The surface this binder covers is a stretch of strands and neighbouring loops on a lipocalin-like protein from Maribacter, where acidic side chains mingle with aromatic and aliphatic ones.

Target sequence: MKISISILLLFFLTCQKDDVFYDTPIDETGIVGEWLLKETYISPGGETDWKDVAEGHMYLFRSDGSFQKTATATTPGQTGDYEINENELILYVNNDTAKDTLGFNANFNDVKTILTLSPTYPNMCIEGCYYRYKKQ

The starting design is a 79-residue helical minibinder: QLEITIIFIKIRIEIRKFFQKKREEVKKKMKEEEEENPGKNPEKMRELKRELNSLIVAKHEILTKVTKLHIETLIELNQ

Folding the sequences together gives this model.
Amino acid sequence: MKISISILLLFFLTCQKDDVFYDTPIDETGIVGEWLLKETYISPGGETDWKDVAEGHMYLFRSDGSFQKTATATTPGQTGDYEINENELILYVNNDTAKDTLGFNANFNDVKTILTLSPTYPNMCIEGCYYRYKKQ
Amino acid sequence: QLEITIIFIKIRIEIRKFFQKKREEVKKKMKEEEEENPGKNPEKMRELKRELNSLIVAKHEILTKVTKLHIETLIELNQ
């Protein structure tokens, strides 16, 4: 099995130095597109159920590394840049609030049509907070 | 332990924030150079692109070491 540092080094060795980015191309992650919030699982302290969201916000993730989050009746929209590595999604939000960086655990279903986010930064949900999005 | 994992998540994110800020600084320089001297200084643009690549490599090297330390710490705690 050769999924170690050796695989990363092979990527570096096969590319020209000055014009090569060593990250996985964003297009290959499956996140590029529009994602509508459909369900939430937010435990108040114990077991609960998935709840349908009638008018959920949407995330738009672009191949250039930018994102948008749509506004809803209760929350303003956001814009910024993002980074995704395996199951780690980081949002760098354009604003002057104290929440300029948001971290999530990101899990896709096999066909990349469902994305489940769980906050990890600035605060992690110990009891389980999950936001399920469907690709549009 | 969960507290250790939370600490390492915060460490990784602070590292990513630092490199994101540095990347934004370089991209700002590239935008300013292109606006002031469109196509007139290709060597400067090549230098700035090399700087971006160096930031990506340094970020990956540091995060790899942090992940290794995280795993080793969890193993030690399970002993």
């Amino acid at each position: 099995m050769k999924i170690s540092i050796s695989i990363l080094l092979l990527f570096f060795l096969t590319c020209q130095k000055d014009d090569v980015f060593y990250d996985t191309p964003i297009d290959e992650t499956g996140i590029v597109g529009e994602w509508l919030l459909k369900e939430t699982y937010i435990s108040p302290g114990g077991e609960t159920d998935w709840k349908d969201v009638a008018e959920g916000h949407m995330y738009l993730f672009r191949s250039d590394g930018s994102f948008q989050k749509t506004a809803t009746a209760t929350t303003p929209g956001q814009t910024g840049d993002y980074e995704i590595n395996e199951n780690e999604l980081i949002l760098y939000v354009n604003n002057d609030t104290a929440k300029d960086t948001l971290g999530f655990n990101a899990n896709f279903n096999d066909v990349k049509t469902i994305l489940t986010l769980s906050p990890t930064y600035p605060n992690m949900c110990i009891e389980g907070c999950y936001y399920r999005y469907k690709k549009q | 332990q969960l507290e250790i994992t939370i600490i390492f998540i915060k460490i990784r994110i602070e590292i990513r924030k630092f490199f994101q800020k540095k990347r934004e600084e370089v991209k700002k320089k590239m935008k300013e150079e292109e606006e002031e001297n469109p196509g007139k200084n290709p060597e400067k643009m090549r230098e700035l692109k090399r700087e971006l690549n160096s930031l990506i490599v340094a970020k990956h090297e540091i995060l790899t070491k942090v992940t290794k330390l995280h795993i080793e710490t969890l193993i030690e705690l399970n002993q």

Nothing here has been measured at the bench, so all structures and binding outcomes are computed. Each design is compared with the working design, the best one so far, and substitutions always refer to the binder.

What does Ile13Phe do in the first helix? The starting design cannot be placed reliably on the target, so Ile13 has no known partners. Prediction: binding is weaker. The variant cannot be placed either, leaving no contacts to explain the result, and the starting design stays.

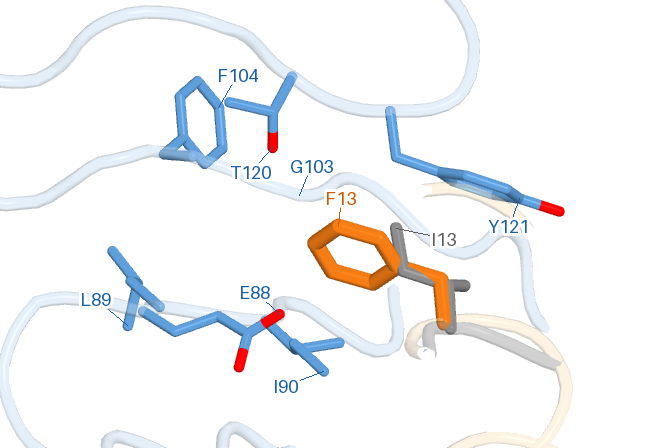
Ile13Phe near target Ile90, Thr120 and Tyr121, with the old binder overlaid on the new pose, the old side chain gray, the new one orange and target residues blue. Only one of the repeated predictions is pictured each time, with dashes for its possible hydrogen bonds; the text follows the consensus of the predictions, so the two can differ.

What about Gln20Tyr + His60Arg, one in each helix? Neither original residue has a dependable contact. Prediction: a large gain, making this the working design. The binder now docks, with Tyr20 lying against target Asp81 and Tyr92 and hydrogen bonding to Asp81, while Arg60 forms a salt bridge with target Asp23. Both suit an acidic surface, and either could be responsible.

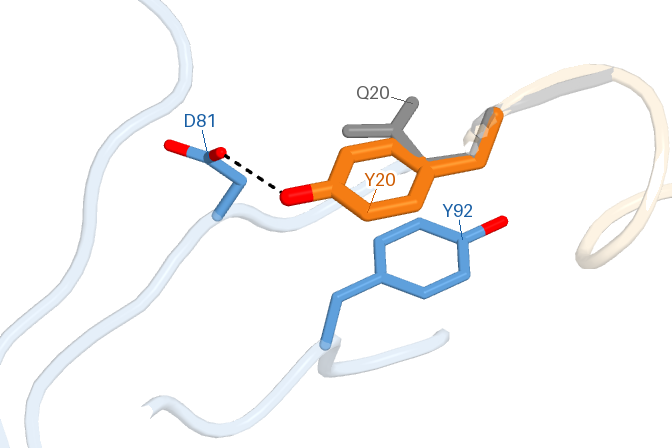
Gln20Tyr with target Asp81 and Tyr92, the old binder overlaid on the new pose.

How does Leu2Phe fare? Leu2, at the start of the first helix, rests against target Ile126. Prediction: binding is essentially unchanged. The ring also reaches target Met124, to no apparent benefit, so Leu2 stays.

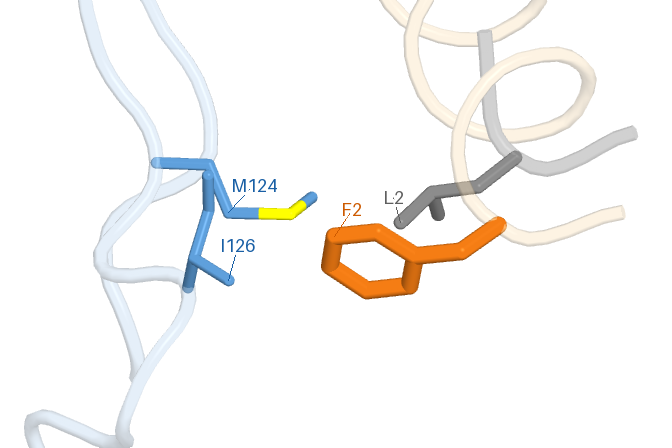
Leu2Phe beside target Met124 and Ile126.

What happens with Ile9Val? Ile9 meets target Thr120 from the first helix. Prediction: no real gain or loss, and the substitution is set aside. The pose shifts and the shorter valine only grazes target Thr120 and Met124, suggesting that the extra carbon matters little.

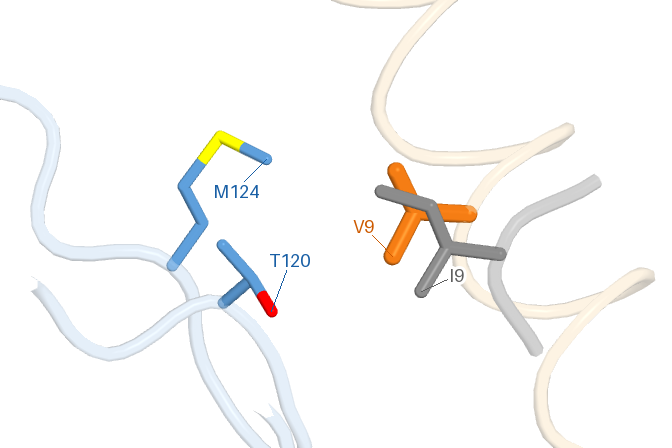
Ile9Val beside target Thr120 and Met124.

What follows from Arg16Glu? Arg16, in the first helix, forms salt bridges with target Glu83 and Glu88 and leans on Ile90. Prediction: binding is reduced, so Arg16 stays. In a shifted pose, Glu16 keeps the Ile90 contact and hydrogen bonds to target Asn85, but it sits close to both glutamates. Repulsion has probably replaced attraction.

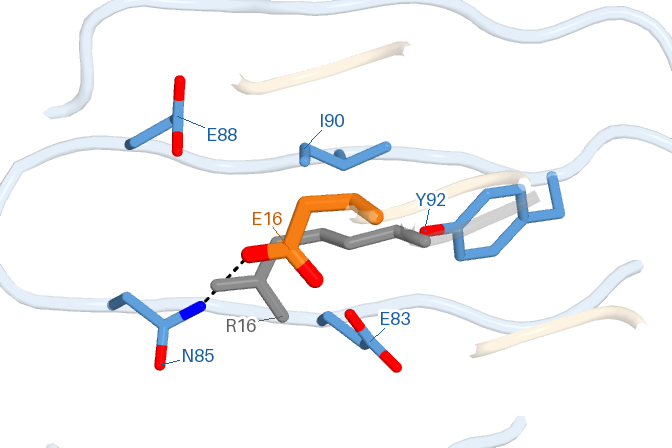
Arg16Glu among target Glu83, Asn85, Glu88 and Ile90.

What does Ile9Val + Ile13Val + Val57Gln do? Ile9 touches target Thr120, Ile13 touches target Ile90 and Tyr121, and Val57 in the second helix has no lasting partner. Prediction: the effect is positive, and all three enter the working design.

The binder shifts, setting Val9 against target Thr120 and Met124 and Val13 against Tyr121. Binder Arg16 gains a backbone hydrogen bond with target Tyr92, while Gln57 makes no steady contact. Smaller side chains may let the helix settle better, but Ile9Val alone was neutral and the other two are not isolated.

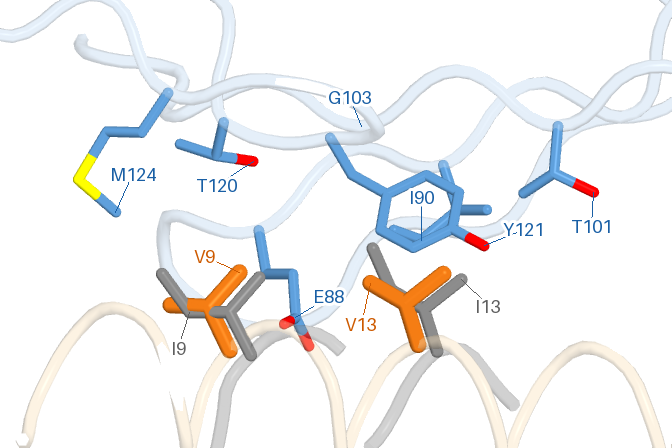
Ile13Val and Ile9Val near target Ile90, Thr120, Tyr121 and Met124.

How does Arg16Tyr compare? Arg16 has its salt bridges to target Glu83 and Glu88, its contact with Ile90 and the backbone bond with Tyr92. Prediction: binding is stronger, and Tyr16 joins the working design.

The ring lies across Glu83, Glu88 and Ile90, with a hydrogen bond to Glu88, and the backbone bond survives. Elsewhere, binder Val13 reaches target Thr101 and binder Asn53 bonds to the backbone of target Val20 and Phe21, while binder Glu14 and Lys17 lose hydrogen bonds to target Tyr121. A broad ring with a polar tip seems to suit this patch better than a flexible positive charge.

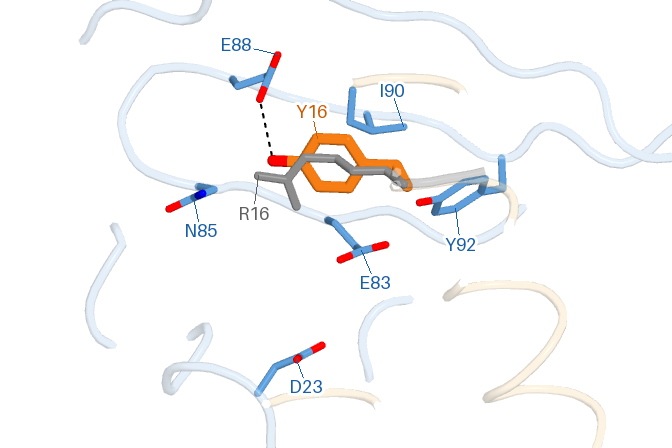
Arg16Tyr among target Glu83, Glu88, Ile90 and Tyr92.

What is the effect of Leu2Met? Leu2 still sits against target Ile126. Prediction: binding holds about level. Methionine merely brushes target Met124 and Ile126, hinting that close packing here counts for little. It is not adopted.

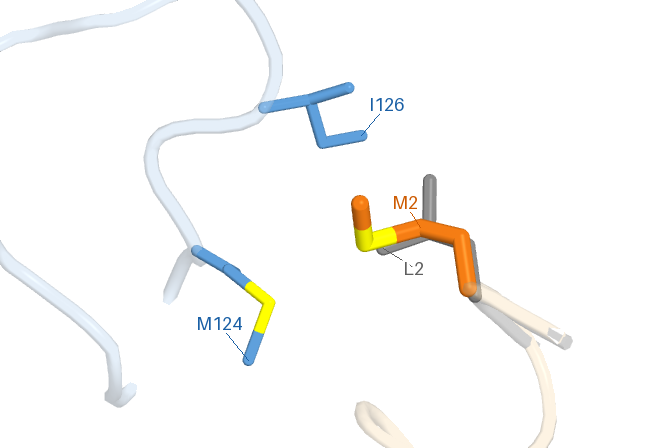
Leu2Met beside target Met124 and Ile126.

What about Val13Ile + Lys49Arg + Lys59Glu? Val13 contacts target Thr101 and Tyr121. In the second helix, Lys49 rests on target Phe21, and Lys59 forms salt bridges with target Asp23 and Glu83. Prediction: a large loss, and the design is dropped. No reliable docking remains. Putting a negative charge between two acids is the likeliest cause, though the other substitutions may contribute.

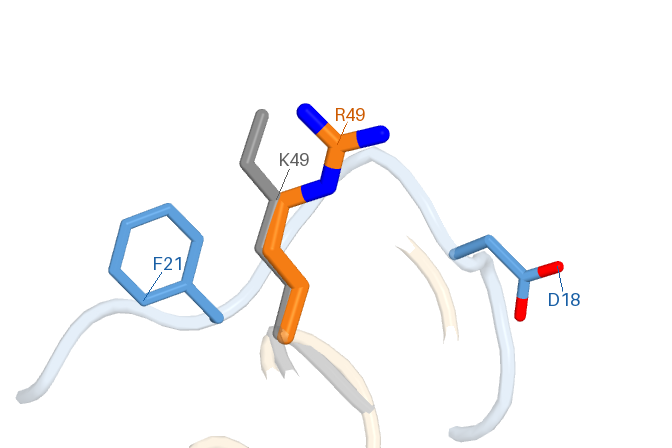
Lys49Arg near target Asp18 and Phe21, the variant overlaid on the earlier pose.

How does Arg46Gln + Lys59Glu fare? Arg46, in the second helix, skims target Asp18, while Lys59 pairs with target Asp23 and Glu83. Prediction: binding is much weaker, so neither is kept. Again the binder cannot be placed. The shared substitution casts more suspicion on Lys59Glu, although it is not tested alone.

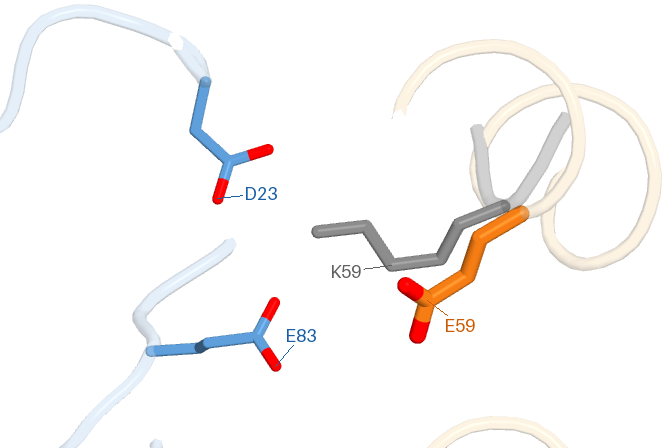
Lys59Glu near target Asp23 and Glu83, the variant overlaid on the earlier pose.

What does Leu2Lys do to a position that contacts target Ile126? Prediction: the effect is neutral, and Leu2 remains. Lysine keeps that contact, presumably through its hydrocarbon stem. Binder Arg12 comes to rest on target Glu88, and binder Asn53 loses its bonds to the backbone of target Val20 and Phe21.

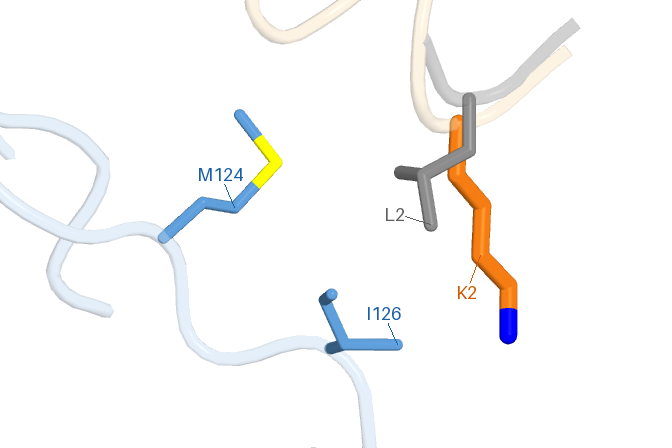
Leu2Lys beside target Met124 and Ile126.

What comes of Thr5Ile + Tyr20Arg? Thr5, in the first helix, just reaches target Met124. Tyr20 nestles against target Asp81, Tyr92 and Lys99, hydrogen bonding to Asp81 and Lys99. Prediction: the effect is negative, and both are discarded.

Ile5 presses on Met124, but binder Ile6 loses its own contact there. Arg20 forms a salt bridge with Asp81 at the price of lying near the positive Lys99, and binder Tyr16 loses its backbone bond with Tyr92. Neutral tyrosine probably fits better between opposite charges.

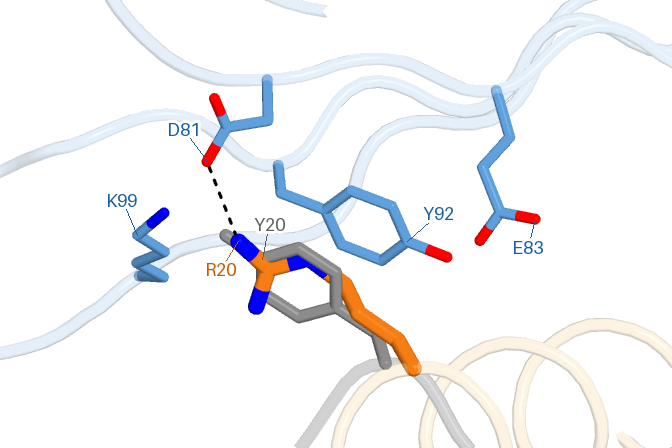
Tyr20Arg among target Asp81, Tyr92 and Lys99.

What happens with Ile56Lys? Ile56, in the second helix, lies against target Tyr22 and Asp23. Prediction: binding is about the same, and Ile56 stays. The pose moves, Lys56 finds no lasting partner, and binder Asn53 lets go of the backbone of target Val20 and Phe21. The contacts do not explain why this costs so little.

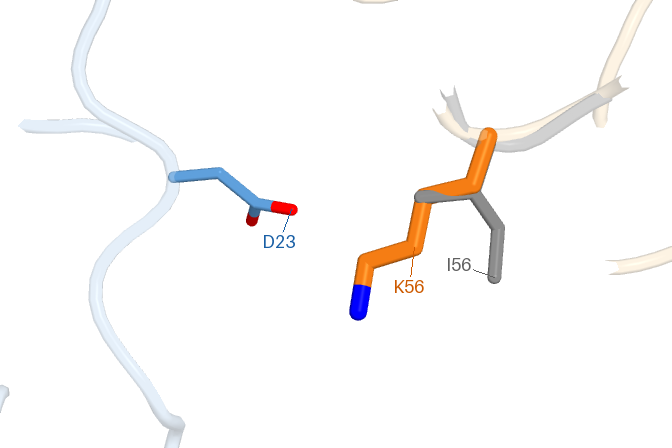
Ile56Lys near target Asp23, the old binder overlaid on the new pose.

How does Tyr20Arg + Asn53Arg compare? Tyr20 links target Asp81 and Lys99, while Asn53 touches target Phe21 and hydrogen bonds to the backbone from Val20 to Tyr22. Prediction: a loss, leaving the working design as it is. Arg20 again pairs with Asp81 close to Lys99, and Arg53 gives up the backbone bonds for a glancing contact with target Asp18. Either change could be the cause.

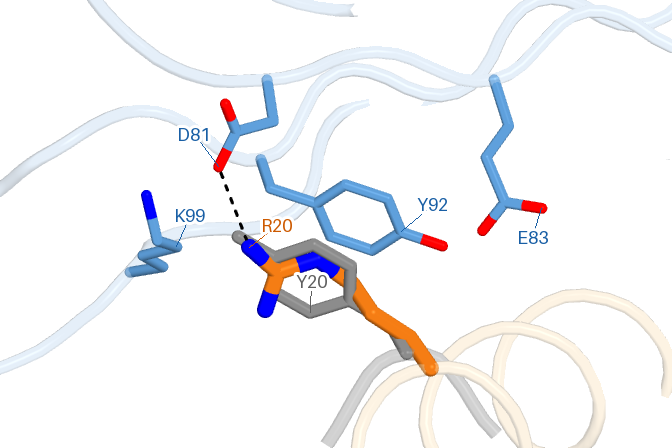
Tyr20Arg with target Asp81, Glu83, Tyr92 and Lys99.

What does Tyr16Asn + Tyr20Asp + Glu24Gln do? Tyr16 covers target Glu83, Glu88 and Ile90, and Tyr20 covers Asp81, Tyr92 and Lys99. Glu24, further along the first helix, sits near the like charge of target Asp81. Prediction: binding is sharply reduced, and the design is rejected. It has no dependable placement. Losing both rings and adding an acid near Asp81 likely outweigh any relief from neutralizing Glu24.

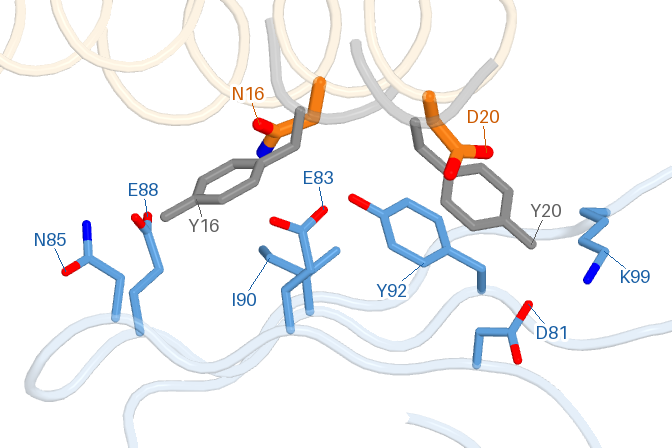
Tyr16Asn and Tyr20Asp near target Asp81, Glu83, Glu88 and Lys99, the variant overlaid on the earlier pose.

What about Leu2Ile + Tyr16Gln + Tyr20Arg? Leu2 meets target Ile126, and the tyrosines span the strand surface from target Glu88 to Lys99. Prediction: the effect is strongly negative, so none is kept. The docking becomes uncertain. Since position 2 has been tolerant, the missing rings are the more plausible cause.

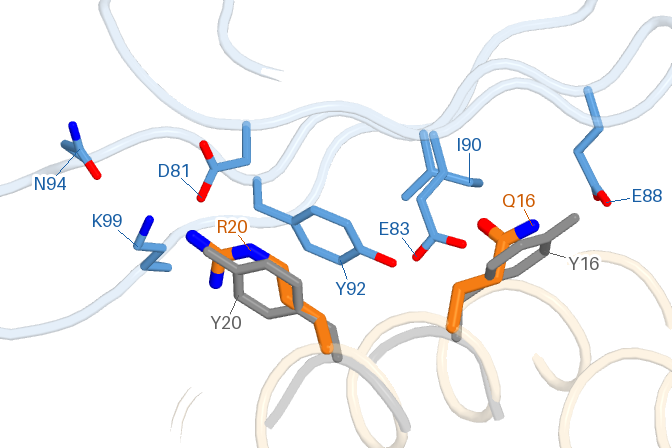
Tyr20Arg and Tyr16Gln near target Asp81, Glu88, Ile90 and Tyr92, the variant overlaid on the earlier pose.

What follows from Leu2Met + Lys17Val? Leu2 touches target Ile126, and Lys17 in the first helix touches target Thr101. Prediction: no appreciable change, and the working design stands. Both replacements keep those contacts, though binder Asn53 loses its bond to target Val20. The charge at position 17 appears dispensable.

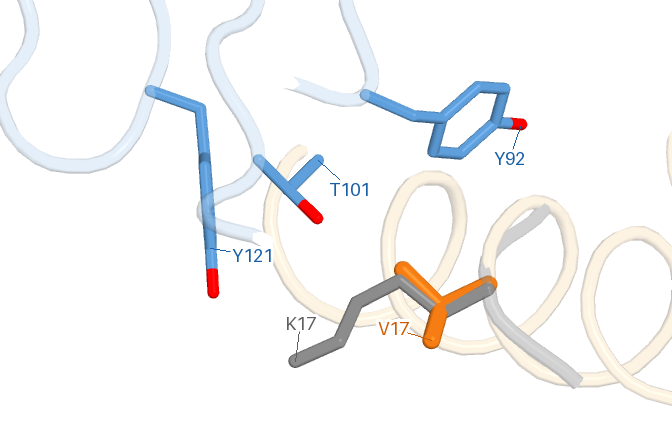
Lys17Val near target Tyr92, Thr101 and Tyr121.

How does Tyr16His + Tyr20Lys fare? Tyr16 hydrogen bonds to target Glu88 and Tyr20 to target Asp81 and Lys99, each with its ring against the surface. Prediction: binding is far weaker, and the tyrosines stay. The variant cannot be docked with any certainty. Histidine may be too short to stand in for tyrosine, and lysine would bring a like charge toward Lys99.

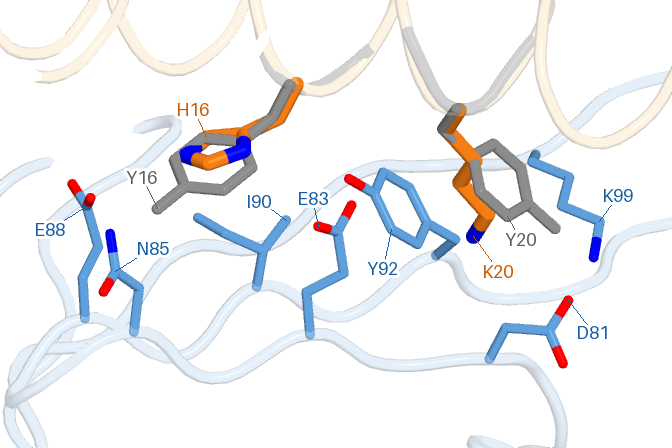
Tyr16His and Tyr20Lys near target Asp81, Glu88, Ile90 and Lys99, the variant overlaid on the earlier pose.

What does Val13Ile + Tyr16Arg + Tyr20Gln do? It restores the starting residues where Val13 meets target Thr101 and Tyr121 and the tyrosines cover the acidic strand surface. Prediction: a large loss, and the design is not kept.

Ile13 contacts target Ile90 and Tyr121, Arg16 regains salt bridges with Glu83 and Glu88, and Gln20 touches only Tyr92. Binder Glu24 and Arg60 also pair with target Lys99 and Asp23, respectively. Salt bridges apparently cannot make up for the lost ring contacts.

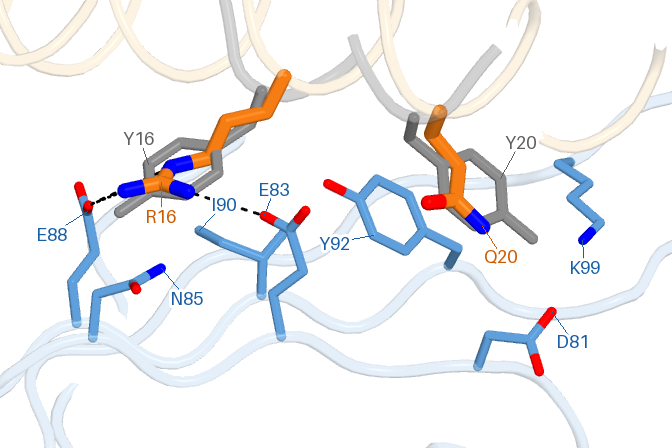
Tyr16Arg and Tyr20Gln among target Asp81, Glu83, Glu88, Tyr92 and Lys99.

The best design overall carries Ile9Val + Ile13Val + Arg16Tyr + Gln20Tyr + Val57Gln + His60Arg. Its predicted binding is far stronger than at the start, and its interface is modelled with confidence.

Final sequence: QLEITIIFVKIRVEIYKFFYKKREEVKKKMKEEEEENPGKNPEKMRELKRELNSLIQAKREILTKVTKLHIETLIELNQ

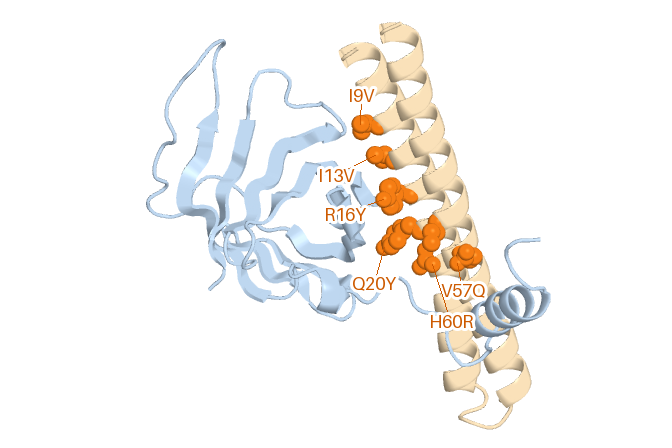
The final complex, with the target pale blue, the binder pale orange and side chains that differ from the start as orange spheres.

For this target, the predictions favor two tyrosines one helical turn apart. Binder Tyr16 covers target Glu83, Glu88 and Ile90, while binder Tyr20 lies against Tyr92 and links Asp81 with Lys99. Every design that replaces both has much weaker predicted binding. Small valines at binder positions 9 and 13 seem to suit the neighbouring surface around target Thr120, Tyr121 and Met124.

Positive charge looks useful around the rings: binder Lys59 pairs with target Asp23 and Glu83, Arg12 with Glu88, and Arg23 with Glu83, though the two arginines are untested. Binder Asn53 grips the target loop from Val20 to Tyr22, but some of its bonds can go at little predicted cost. Positions 2, 17 and 56 tolerate the replacements tried.

The predictions argue against an acid at binder position 16 and probably at 59, a positive charge at 20, and a bulky ring at 13, the last tried only in the starting design.